Scientist: The target is a bacterial DUF3293 domain-containing protein: MNPVYFETHFKTPTYIKNWPNEFAIITAYATTGEVWTEERNNQADNNLKSELLKQSGWVERLIGYSPTTGHAEPGWATAISFDIACNIGQLFYQDAIYYVESNQLYVSFCDHRRFKVFVESFQARIESRL

The starting binder is a nanobody, numbered sequentially along its chain: EVQLVESGGGLVKPGGSLRLSCAASGFTFSTYAMAWFRQAPGKEREFVSAIDWDDFTIYADSVKGRFTISRDNAKNSLYLQMNSLRAEDTAVYYCAAIPSYRYWDWSEASAVWGQGTLVTVSS

Computed backbone of the complex, before any changes:
Amino acid sequence: MNPVYFETHFKTPTYIKNWPNEFAIITAYATTGEVWTEERNNQADNNLKSELLKQSGWVERLIGYSPTTGHAEPGWATAISFDIACNIGQLFYQDAIYYVESNQLYVSFCDHRRFKVFVESFQARIESRL
Amino acid sequence: EVQLVESGGGLVKPGGSLRLSCAASGFTFSTYAMAWFRQAPGKEREFVSAIDWDDFTIYADSVKGRFTISRDNAKNSLYLQMNSLRAEDTAVYYCAAIPSYRYWDWSEASAVWGQGTLVTVSS
Repeated sequence: MNPVYFETHFKTPTYIKNWPNEFAIITAYATTGEVWTEERNNQADNNLKSELLKQSGWVERLIGYSPTTGHAEPGWATAISFDIACNIGQLFYQDAIYYVESNQLYVSFCDHRRFKVFVESFQARIESRL
Repeated sequence: EVQLVESGGGLVKPGGSLRLSCAASGFTFSTYAMAWFRQAPGKEREFVSAIDWDDFTIYADSVKGRFTISRDNAKNSLYLQMNSLRAEDTAVYYCAAIPSYRYWDWSEASAVWGQGTLVTVSS
């Protein structure tokens, strides 16, 4: 599994007071090494949001970023099961998704190799905009 | 013609403060993500801080709590307020800009870089 996945931090554009006990973090932007147009990335992002809203009444914007490289990618937090999250990740051509369970942050491949690998407490990885 | 020009570098004692500025021209500043990077002698360029078009900010762990990034879209300017400076903050500081849809990858050719401004933290 790519070591970069373990560096990721998250920031929300709005304050979220009550996080669900279990939720996934998923992105639809271009995978590592690919470059997509703004239009294609936005369309994929909107399609992902629409798909997540079919699964859950809780879908919130957040940004995944690396404090080491400064790369940042918009994504969605959503209260769905781990298996549903991995299936949606595959649908949107993602190698991996993040999953939070009882304030523990995990990363997982979306395909048949799916297995929650511990990263750190979610509280240590999340910031909100004031 | 896209151009970024840094200023405000200089010599400062440990614990001191400096404010860096970056003047931008040749693009619609308000739609770009902006960042500061730094490079110490003999080391690779490293990320310091970034700010998007909506003032969403990101900091490297080594500077969090000490440095503050900000932007003024009316003046086409990016700033870095550096407080509690340490010897290890000594570096050339670079301003960088990337289109909003690319800000997740600063290594891409579409990123624009300034010439740099030297910050020396020394007794």

Colleague: Every structure and effect on binding described here comes from computation rather than experiment.

Scientist: What does D54T, in the binder's CDR2, do?

Colleague: It is predicted to be neutral, so the starting design remains the parent. Threonine gives up the salt bridge to target R129 but keeps the backbone hydrogen bond to it, suggesting that the charge is dispensable.

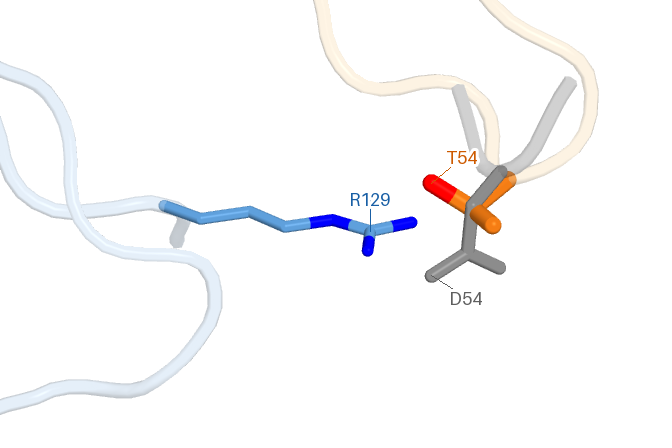
D54T beside target R129, with the old side chain gray, the new one orange and target residues blue. Throughout, dashed lines are the polar contacts of just the one model drawn; only those that persist from model to model count as bonds in the text.

Scientist: What about D54F together with W106L in CDR3?

Colleague: This variant is predicted to bind worse. In the parent, W106 rests against target G70 and hydrogen-bonds to its backbone, a bond leucine's side chain cannot make. The variant has no reliable placement, though, and either mutation could be responsible.

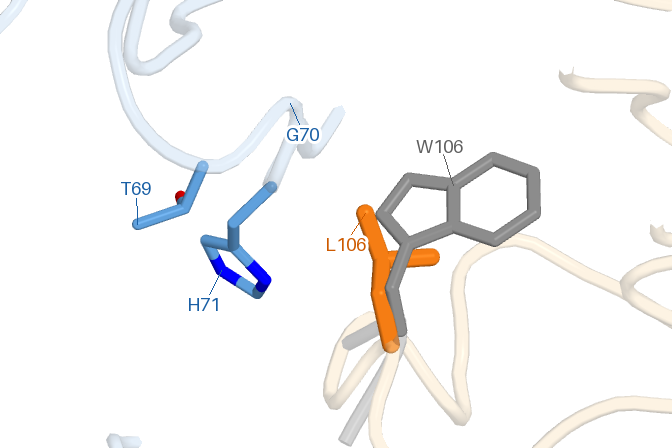
W106L near target T69, G70 and H71.

Scientist: And D105S, in CDR3?

Colleague: The predicted effect is negative. The aspartate lies against target H71, but the serine variant's position is uncertain, so contacts cannot explain the loss.

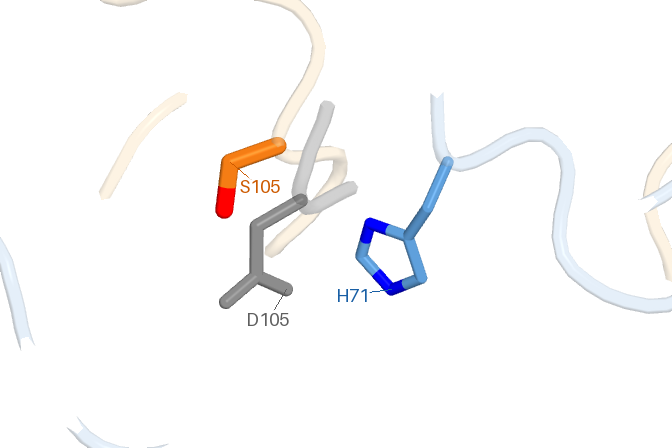
D105S beside target H71.

Scientist: Further along CDR3, what does A111V do?

Colleague: The modelled interface improves, and this becomes the parent. Neither residue touches the target steadily, but binder K64 gains a hydrogen bond to target Y65, and binder Y103 now meets target Y29. Valine may act indirectly, by adjusting how the loop sits.

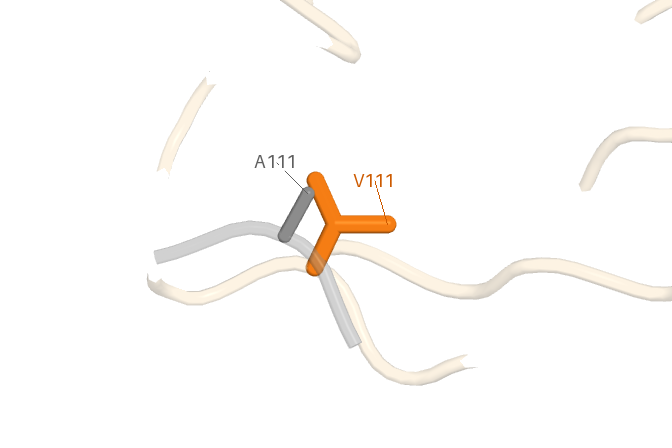
A111V, with no target residue close enough to draw.

Scientist: How do Y101T and R102T fare together in that loop?

Colleague: They are predicted to strengthen binding, and both carry forward. Where tyrosine leaned on target E38, T101 hydrogen-bonds to it through backbone and side chain. R102 touched target N42 and paired with target D45, but lay near the target's like-charged R61; T102 simply hydrogen-bonds to N42. Small hydroxyl groups may suit this polar patch, though this variant alone cannot apportion the credit.

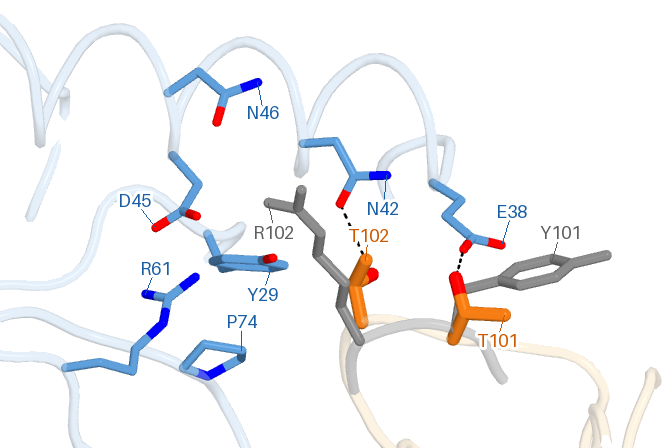
Y101T and R102T among target residues including E38, N42, D45 and R61.

Scientist: Back in CDR2, what about I58V?

Colleague: It is predicted to weaken binding. Isoleucine spans target Y65 and G70, whereas valine, one carbon smaller, reaches only Y65. That lost packing probably matters.

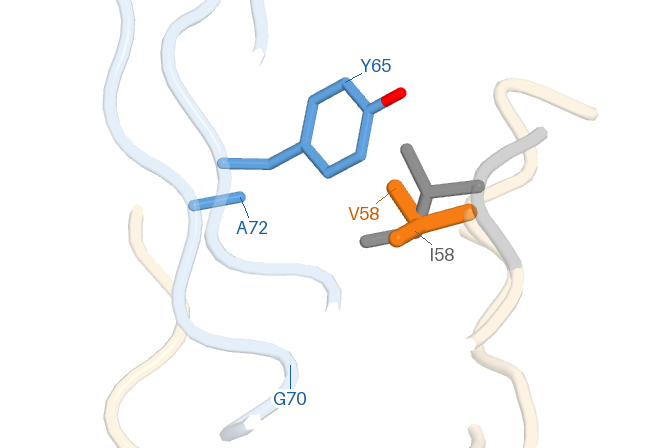
I58V with target Y65, G70 and A72.

Scientist: Suppose I58H is combined with W104I in CDR3?

Colleague: The modelled interface deteriorates sharply, with no dependable binding arrangement. Histidine brings polarity to a packing position, and isoleucine removes the ring that lies against target A72. Either could hurt.

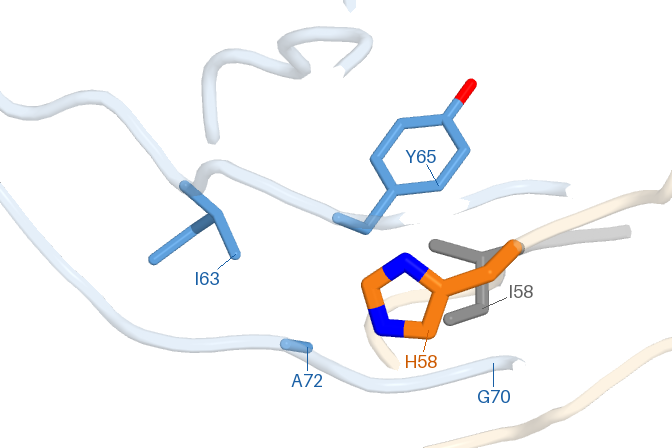
I58H with target I63, Y65, G70 and A72.

Scientist: And I58L with W106Y?

Colleague: The pair is predicted to be strongly deleterious. Leucine branches differently from isoleucine, and tyrosine places its hydrogen-bond donor differently from tryptophan. Both parent residues meet target G70, so exact shape may count there, but the variant cannot be placed reliably and the effects are not separated.

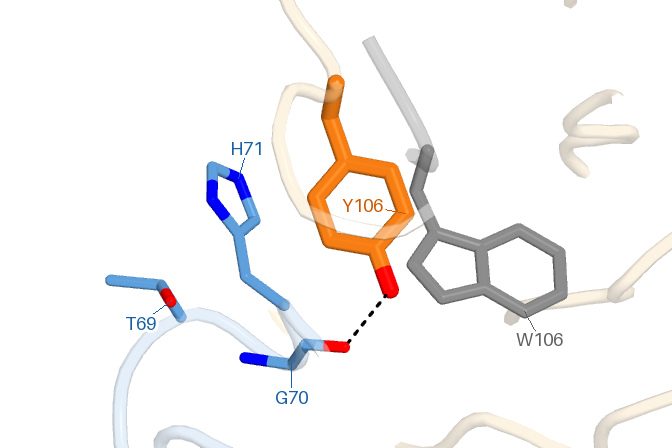
W106Y near target T69, G70 and H71.

Scientist: What happens with D105F?

Colleague: It is predicted to bind far worse, and its geometry is unresolved. In this parent, D105 only grazes target H71. Since small serine also fared poorly, bulk alone is an unlikely explanation; aspartate may support the loop's shape.

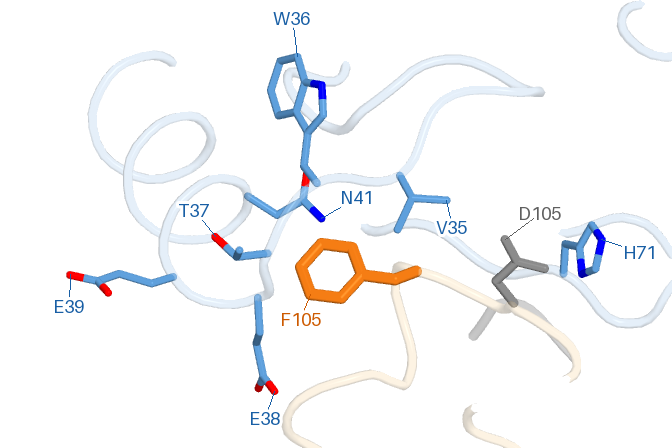
D105F laid onto the parent's pose, near target residues including E38, N41 and H71.

Scientist: What does S100N do in CDR3?

Colleague: Predicted binding is essentially unchanged, so serine stays. Both residues merely brush target E38, consistent with a peripheral position.

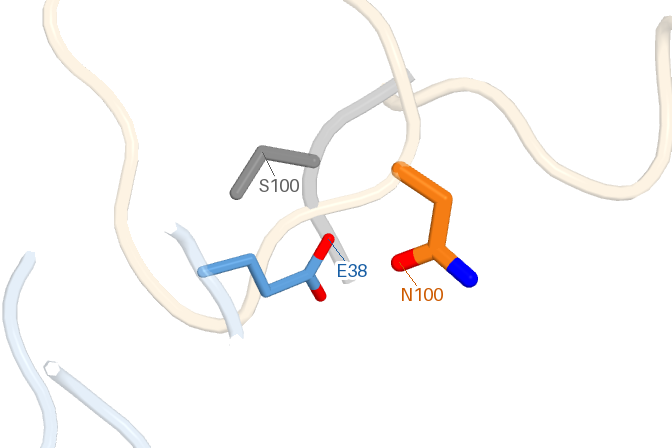
S100N beside target E38.

Scientist: And T102R, which puts the arginine back?

Colleague: It is predicted to be beneficial, giving a new parent. The hydrogen bond to target N42 gives way to packing against target P74, which arginine's longer chain may reach more easily. This variant differs from the A111V parent only by Y101T, so the earlier paired gain appears to come from that mutation.

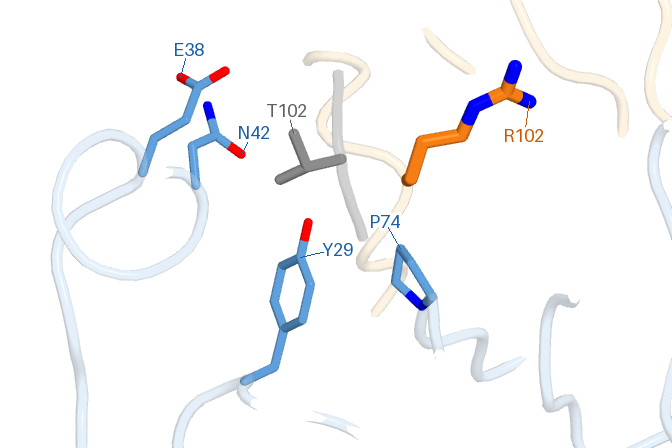
T102R with target Y29, E38, N42 and P74.

Scientist: How does W104Q compare with that parent?

Colleague: The predicted effect is strongly negative. Glutamine keeps the backbone-to-backbone hydrogen bond with target A72, but loses the packing there and the backbone hydrogen bond to target H71. Backbone pairing alone seems insufficient without the broad ring.

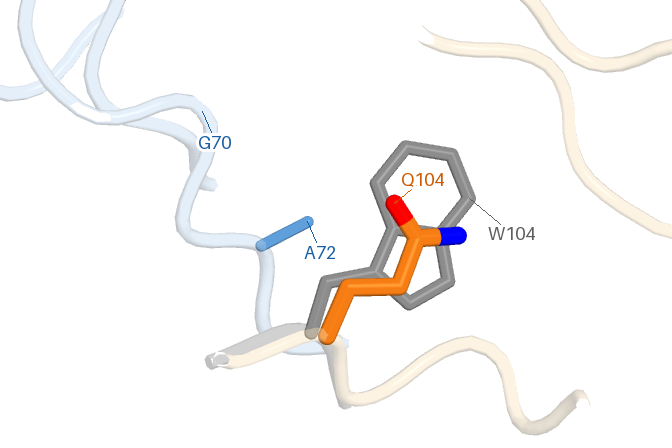
W104Q with target G70 and A72.

Scientist: What about T101I?

Colleague: The modelled interface deteriorates. In this parent, threonine makes only glancing contact with target E38, as does isoleucine, so the contacts do not explain it. A preference for a small polar residue would fit both this and the tyrosine comparison.

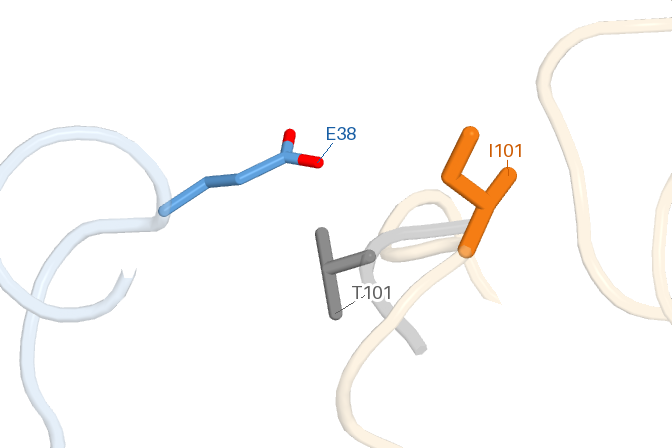
T101I beside target E38.

Scientist: Returning to CDR2, what does D54W do?

Colleague: It is predicted to weaken binding greatly. Tryptophan trades the salt bridge for packing against target P13, I63 and R129, keeping the backbone hydrogen bond. Binder R102 gains contacts with target N42 and D45, but binder Y103 and W104 lose theirs with target H71. The bulk may shift the nanobody at CDR3's expense.

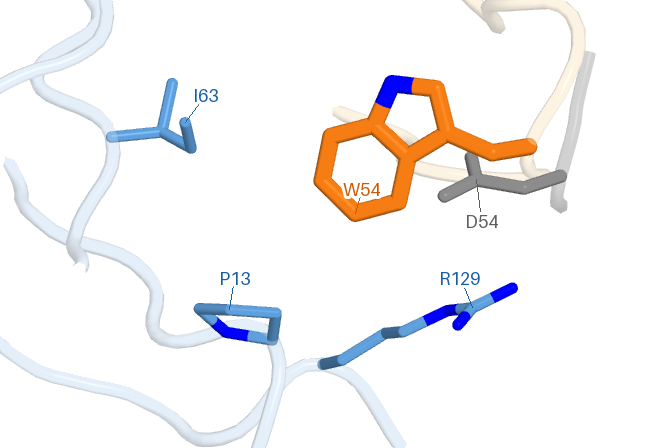
D54W with target P13, I63 and R129.

Scientist: And D54L with Y59R, also in CDR2?

Colleague: That variant is predicted to bind worse. Leucine retains only the backbone hydrogen bond to target R129. Y59 scarcely reached target Y65 and P67; arginine forms a salt bridge with target E127 but approaches the target's positive K11. Again, binder R102 gains target N42 and D45 while binder Y103 and W104 lose target H71. Neither mutation can be blamed alone.

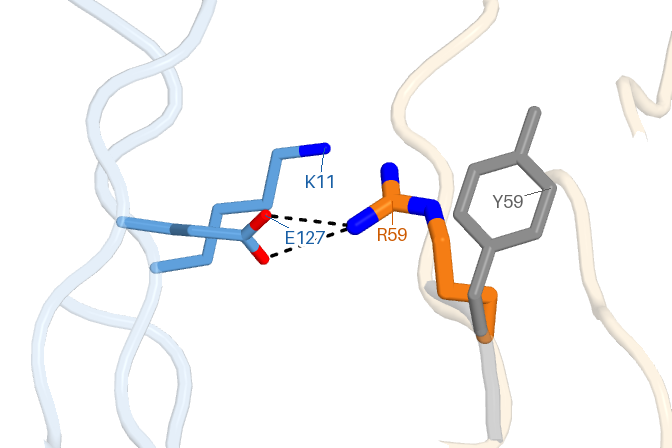
Y59R with target K11 and E127.

Scientist: What is the effect of W104Y?

Colleague: It is predicted to be deleterious, though less so than glutamine. Tyrosine preserves both packing and backbone pairing with target A72. Contacts with target H71 move from binder positions 103 and 104 to D105 and W106. A smaller aromatic ring seems only a partial substitute.

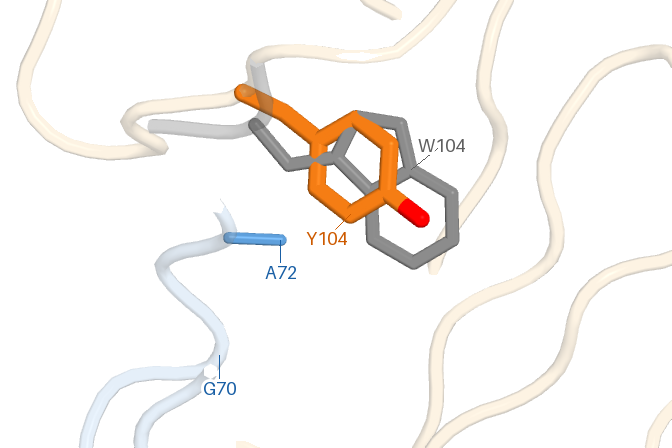
W104Y with target G70 and A72.

Scientist: And F56Y, in CDR2?

Colleague: The modelled interface deteriorates markedly. Both rings sit against target K11 and I63, yet binder Y103 and W104 again lose target H71. The local contacts do not explain this; perhaps accommodating the hydroxyl displaces the binder.

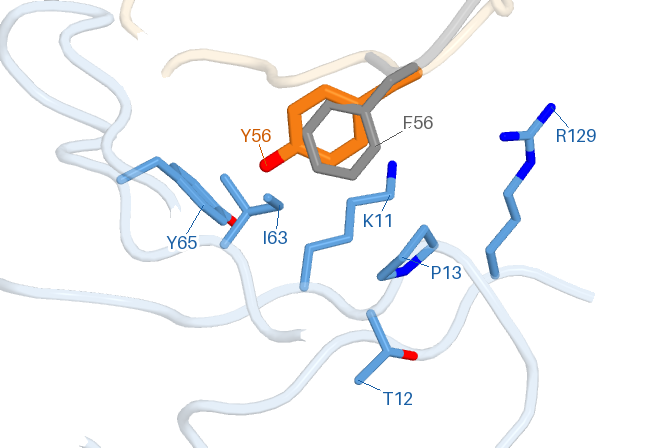
F56Y among target residues including K11, I63 and Y65.

Scientist: Which design comes out best overall?

Colleague: The one carrying Y101T and A111V. It is predicted to bind far better than the start, with moderate confidence in its modelled interface. Its sequence is: EVQLVESGGGLVKPGGSLRLSCAASGFTFSTYAMAWFRQAPGKEREFVSAIDWDDFTIYADSVKGRFTISRDNAKNSLYLQMNSLRAEDTAVYYCAAIPSTRYWDWSEASVVWGQGTLVTVSS

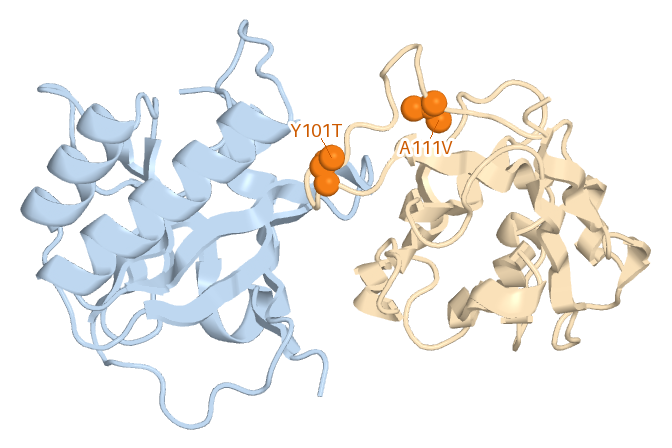
The whole final complex, with the target pale blue, the binder pale orange, and the Y101T and A111V side chains as orange spheres.

Scientist: So what does this target want from a binder?

Colleague: The predictions favor closely fitted nonpolar side chains and backbone hydrogen bonds along the target's strands. In CDR2, that means F56 against target K11 and I63, T57 hydrogen-bonding to target K11, and I58 spanning target Y65 and G70. In CDR3, it means R102 reaching target P74, Y103 against target Y29, H71 and E73, and tryptophans at 104 and 106 along target G70 to A72. The framework adds F47 and D61 at the target's P67 loop, and K64 paired with target E127.

Around that core, they favor threonine at binder position 101, aspartate at 105, valine at 111, and a small polar residue at 54. They disfavor large hydrophobic residues at 54, 101 and 105, and even conservative changes such as F56Y, I58V and W104Y. Extra contacts elsewhere do not appear to compensate for disturbing how CDR3 meets target H71.